A nanobody against the quinol monooxygenase YgiN

The target is YgiN from Burkholderiales: MGKTTMVRYKTHPGHAARNAELIAQVFAALARDRPAGIRYLVLRAEDGLSFTHVATLEDGLPVHPLTSLPEFQAFVADIRTRCEVPPEQTGAEVLGRYPA

The starting nanobody is: QVQLVESGGGLVQAGGSLRLSCAASGSTSGILSQGWYRQAPGKQRELVATIDFFGVKNYADSVKGRFTISRDNAKNTVYLQMNSLKPEDTAVYYCRHVLYIGGKLRTYWGQGTQVTVSS

Backbone model:
């Protein structure tokens, strides 16, 4: 059983493309390293500016699969300067997933 | 440069409550992890609670159900609510932040705040 979190923010209009590029680098690194214990989905809303991250992390992992990743650290480094609405984190309960 | 300042420590009777605050100054973009550690006299510093970028919380077994970590991103402040305090919670409590800043990971510690729980 893992813990699920939503992170939501809205970038400034000129920063959404860079934000998406940084996210693409994170997912390339995940595909390369294939760390266990994480499910991770990132969405860009139809307004082109609003982003939602949904992450489920297993309990008791010896190394955090995202915050230890250099590409994720680079994504986080200046995220507040990219955003007109800064990141806000909310815990969540997964009620269902299909396919599983 | 990031500086961390703890507040809210003090003397309290067993069973009482305290709320610690850790205010960060300087650049606070790049935060990967924030947490509280404590060190009792003659003991090694130990983890109490952490909260990561996603808001995922982790607690030492000795404090689960009694302590709650939280944060206010707008105020750059992390809190530790300590309920049902016991004499064994007596320690200096330190705030710790891990940030990616200036192209590398950096760890910052506060100077500590004393919590004393009397029987």
């Amino acid at each position: 059983m893992g813990k699920t979190t939503m992170v939501r923010y809205k970038t400034h209009p000129g920063h959404a493309a860079r934000n998406a590029e940084l996210i693409a680098q994170v997912f390339a690194a995940l595909a390369r390293d294939r760390p266990a214990g994480i499910r991770y989905l990132v969405l860009r809303a139809e307004d082109g500016l609003s982003f939602t991250h949904v992450a489920t992390l297993e309990d008791g992992l010896p190394v955090h699969p995202l915050t230890s990743l250099p590409e994720f650290q680079a994504f986080v480094a200046d995220i507040r300067t990219r955003c007109e609405v800064p990141p806000e984190q909310t815990g969540a309960e997964v009620l269902g997933r299909y396919p599983a | 440069q990031v500086q961390l300042v703890e507040s809210g420590g003090g003397l309290v009777q067993a069973g009482g409550s305290l709320r610690l605050s850790c205010a960060a100054s300087g650049s606070t973009s790049g935060i990967l992890s924030q947490g509280w550690y404590r060190q009792a006299p003659g003991k090694q510093r130990e983890l109490v609670a952490t909260i990561d970028f996603f808001g995922v919380k982790n607690y030492a077994d000795s404090v689960k159900g009694r302590f709650t970590i939280s944060r206010d991103n707008a105020k750059n402040t992390v809190y530790l609510q300590m309920n049902s305090l016991k004499p064994e919670d007596t320690a200096v409590y330190y705030c710790r932040h891990v940030l990616y800043i200036g192209g590398k990971l950096r760890t910052y510690w506060g100077q500590g705040t004393q919590v004393t729980v009397s029987s």

The site combines a helical stretch of the target, including F72, V76 and R80, with strand residues such as T5, V7 and Q89. All structures and binding outcomes here are computed predictions, not measurements. Numbering is sequential along each chain and follows no antibody scheme. Each variant is made from and compared with the baseline, the best design so far.

In T28L+D52T, binder T28 in CDR1 starts out grazing target R80, while D52 in CDR2 hydrogen-bonds to target H64. The pair is predicted to diminish binding sharply. No reliable complex emerges; losing the bond to histidine is one possible cause.

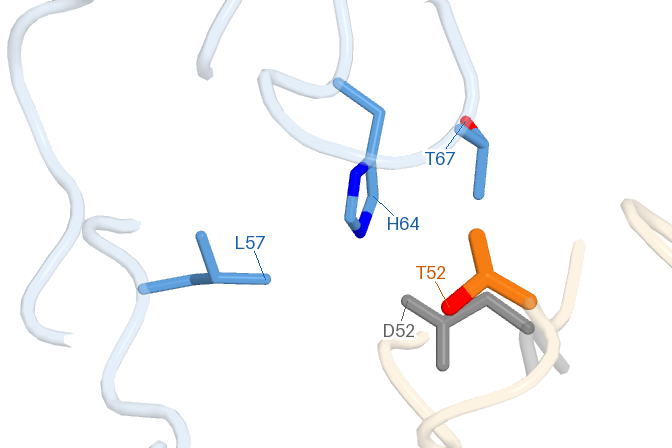
D52T near target L57, H64 and T67, with the old side chain gray, the new one orange and target residues blue. Dashes in these pictures mark polar contacts in a single prediction; a bond that most other predictions lack is treated as absent in the text.

L32K+Y100F changes a leucine lying against target T67, F72, Q73 and V76, and a CDR3 tyrosine against target Q73, A74 and A77. The calculation strongly disfavors it and leaves the binding mode uncertain. A lysine charge on this largely nonpolar patch is the likelier problem.

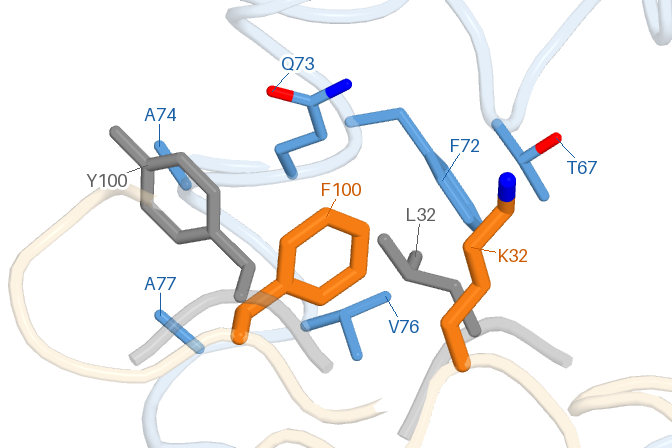
L32K and Y100F with target T67, F72, Q73, A74, V76 and A77.

T28I+F53A alters binder T28, beside target R80, and binder F53, whose ring meets target V7, F72 and V76. Predicted binding falls steeply, with no dependable pose. Alanine probably leaves the ring's hydrophobic space unfilled.

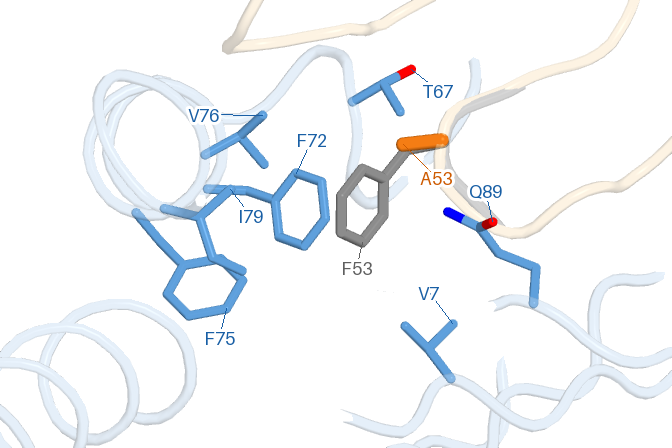
F53A, overlaid on the baseline pose, with target V7, F72 and V76.

I31L+L105E replaces an isoleucine that brushes target V76 and a leucine resting on target Q73. This variant is heavily disfavored. Its placement is unresolved, so the effect of reshaping CDR1 cannot be separated from that of adding charge to CDR3.

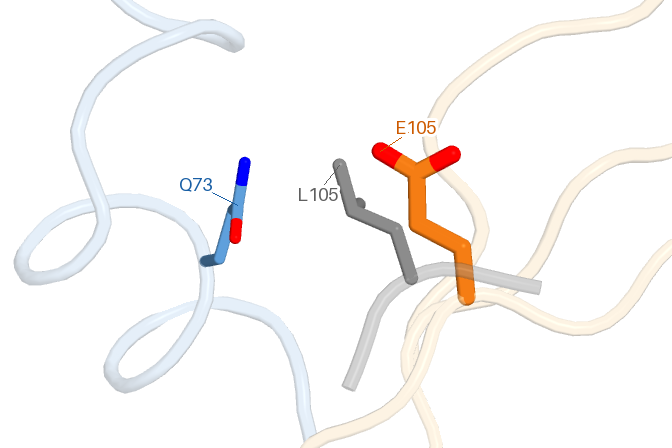
L105E beside target Q73.

D52S+G55R changes the aspartate bonded to target H64 and a glycine close to target Q89. Binding is predicted to diminish greatly, and no clear arrangement results. Serine may not reach the histidine, or CDR2 may need glycine's small size and flexibility.

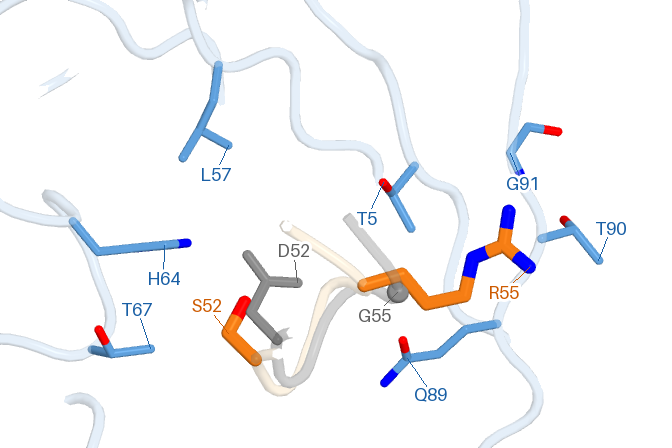
D52S and G55R near target T5, H64 and Q89.

In T28E+S29D, the threonine skims target R80, while the serine lies against R80 and hydrogen-bonds to the target backbone at A77 and I79. The pair is predicted to boost binding greatly and becomes the baseline. Binder D29 bonds to the backbone of target I79, R80 and T81 and to the T81 side chain, and binder F53 now reaches target I79. E28 stays peripheral, so aspartate probably supplies the gain: a carboxylate is well suited to accepting bonds from successive backbone amides.

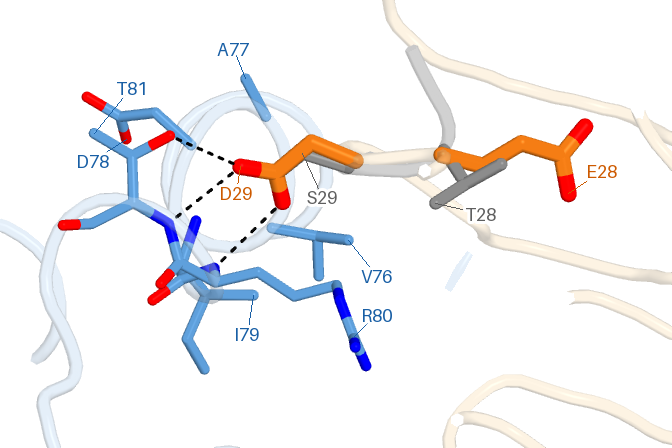
T28E and S29D along target V76 through T81.

D29G+D52G removes both that carboxylate and the one by target H64. The calculation disfavors this by a wide margin. It finds no convincing complex, plausibly because polar anchors disappear as both loops become more flexible.

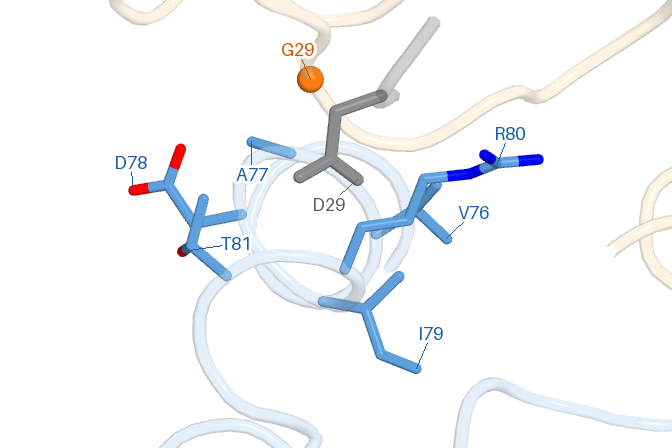
D29G along target V76 through T81.

D29M+F53M puts methionine in place of the backbone-binding aspartate and of the ring against target V7, F72, V76 and I79. Predicted binding is much diminished, and the pose is uncertain. Methionine presumably reproduces neither the carboxylate's bonds nor the ring's broad face.

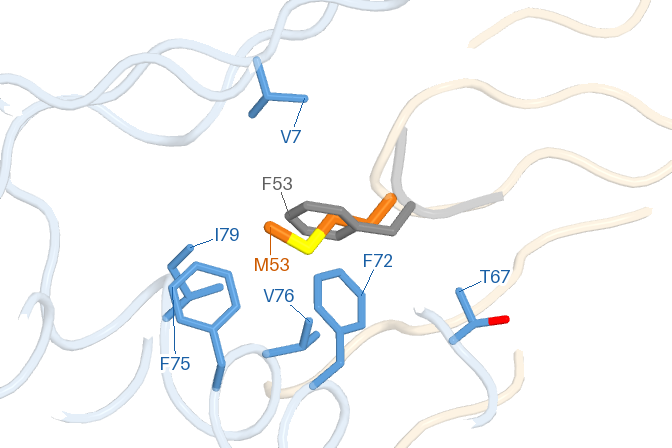
F53M among target V7, F72, V76 and I79.

S33R+Y100V changes a serine with no lasting target contact and the tyrosine on target Q73, A74 and A77. The calculation favors it, and both substitutions join the baseline. Binder R33 just reaches target T67, V100 keeps target Q73 and A77, and F53 adds target F75. Binder G30 loses its backbone bond to target V76, and D52 eases away from target H64. These mixed changes do not clearly explain the gain, but the tyrosine ring appears dispensable.

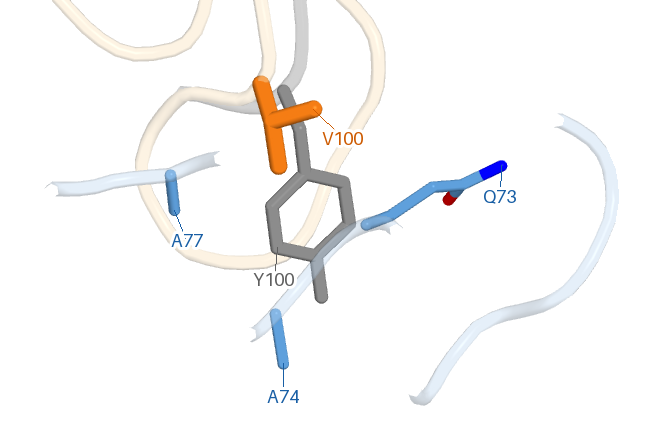
Y100V beside target Q73, A74 and A77.

D52T+F53V alters the aspartate, now only grazing target H64, and the ring among target V7, F72, F75, V76 and I79. A large loss of binding is predicted. V53 retains only target F72 and V76, while binder F54 loses target A55 and H64 and meets target H53. Valine seems too short to bridge helix and strand.

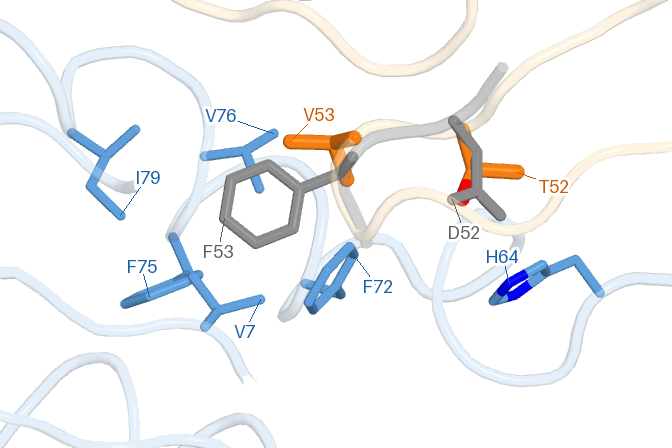
D52T and F53V with target V7, H64, F72 and V76.

G30N+I31S replaces a glycine whose backbone now bonds to that of target A77, and the isoleucine near target V76. It is strongly disfavored by the calculation. The glycine's bond disappears, and binder D29 loses its bonds to target I79 and R80, suggesting that these neighbors shape the loop that presents the aspartate.

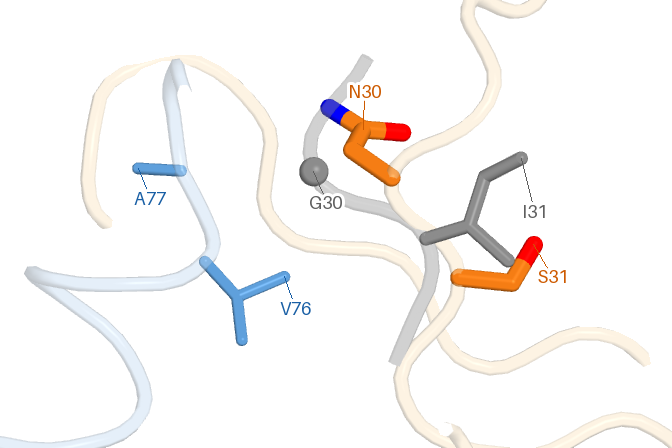
G30N and I31S beside target V76 and A77.

F53L+F54M changes both CDR2 rings: F53 between target V7 and the helix, and F54 among target T5, V7, Y40, A55, H64, L66 and F72. Computed binding drops sharply, with no trustworthy pose. The aliphatic replacements probably fill this broad surface poorly.

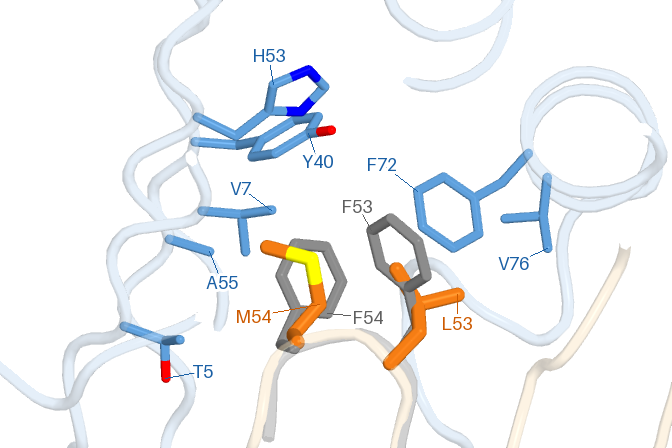
F53L and F54M among target V7, Y40, A55, F72 and V76.

F53R+G55N exchanges the ring on target V7 and F72 and the glycine near target Q89. The calculation heavily disfavors the pair and settles on no definite complex. Burying arginine among hydrocarbon side chains is a likely cost.

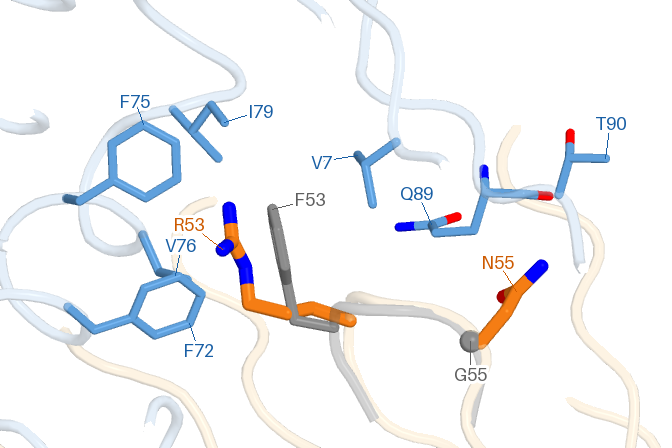
F53R and G55N, overlaid on the baseline pose, with target V7, F72, V76 and Q89.

E28I+I101Q replaces the glutamate at the edge of target R80 and a CDR3 isoleucine without a persistent partner. It is predicted to boost binding and becomes the baseline. I28 remains marginal and Q101 makes no steady contact. In the binder framework, N76 gains a bond to target R80, while N73 loses one to the backbone of target P87. Direct contacts do not explain the gain, which may reflect loop positioning.

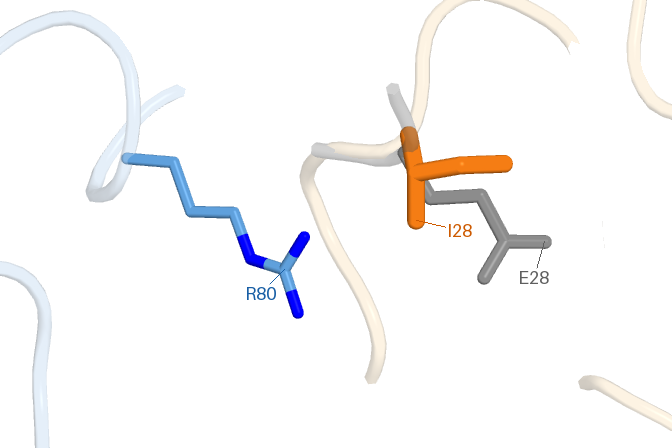
E28I beside target R80.

L32M+F53L changes the leucine on target T67, F72, Q73 and V76 and the ring on target V7, F72, V76 and I79. Binding is expected to diminish greatly. M32 loses target Q73, L53 loses target V7 and I79, and binder F54 loses target Y40 and A55. Hydrophobicity alone seems insufficient without a matching shape.

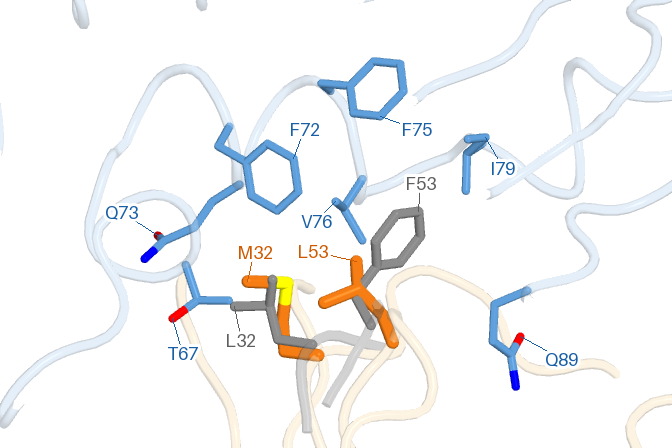
L32M and F53L with target T67, F72, Q73, V76 and I79.

D29N+R33P alters the aspartate bonded to target I79 through T81 and the arginine, which now hydrogen-bonds to target T67. The calculation strongly disfavors it. N29 bonds only through its own backbone, P33 has no steady partner, and binder L32 leaves target T67, F72 and Q73. Both the lost charge and proline's constraint could rearrange CDR1.

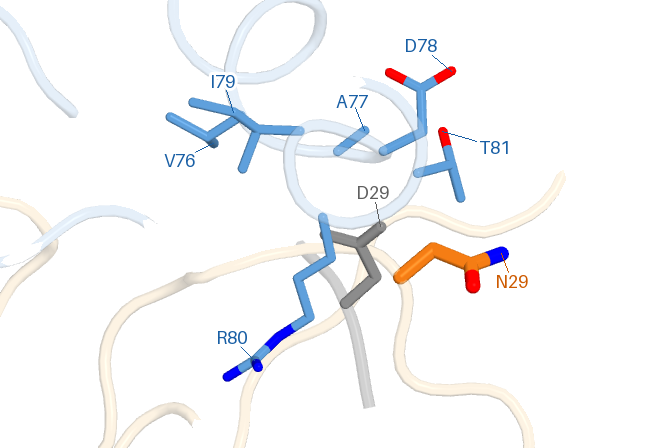
D29N along target V76 through T81.

F54L+N58W replaces the ring reaching from target T5 and Y40 to H64 and F72, and an asparagine that brushes target P62. Predicted binding is essentially unchanged, and the baseline stays. L54 keeps its backbone bond to target T5, but its side chain meets only target A55 and F72; W58 finds no lasting partner. New contacts, including binder D52 with target H64 and binder F53 with target P87, may compensate.

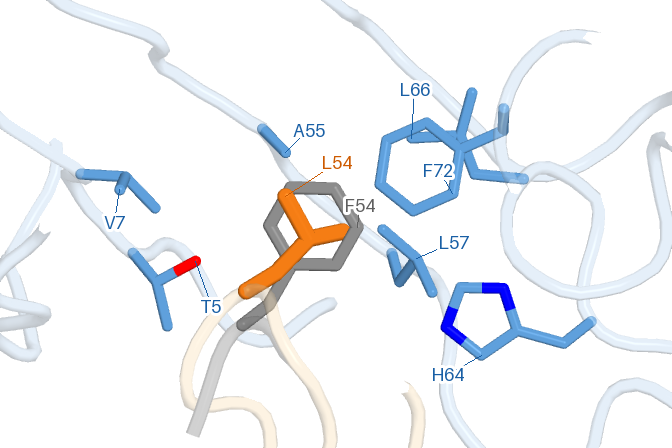
F54L among target T5, V7, A55, H64 and F72.

The best design, strongly favored over the start by the calculation, carries T28I+S29D+S33R+Y100V+I101Q: QVQLVESGGGLVQAGGSLRLSCAASGSIDGILRQGWYRQAPGKQRELVATIDFFGVKNYADSVKGRFTISRDNAKNTVYLQMNSLKPEDTAVYYCRHVLVQGGKLRTYWGQGTQVTVSS

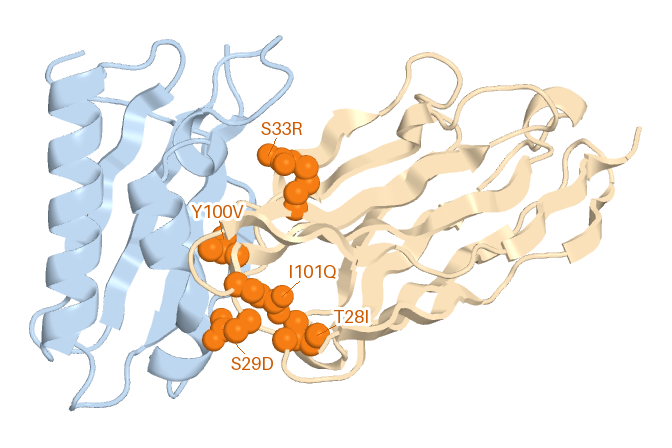
The final complex, with the target pale blue, the binder pale orange and side chains that differ from the start as orange spheres.

Against this target, the predictions favor a hydrophobic center beside a polar anchor. Binder F53 bridges target V7 and the helix, L32 covers the helical face, and F54 extends across the strands. Position 53 appears to need its aromatic ring, whereas 54 tolerates leucine, at least alongside N58W. The anchor is aspartate at binder position 29, facing the target backbone from I79 to T81, with binder G30 and I31 apparently holding it in place.

At the rim, the predictions accept isoleucine at binder position 28, arginine at 33, valine at 100 and glutamine at 101. They disfavor variants that shrink F53, put charge at 32, 53 or 105, remove the carboxylate at 29 or 52, replace G30 or G55, or place proline at 33. Because every substitution comes paired with another, these preferences for single positions remain inferences.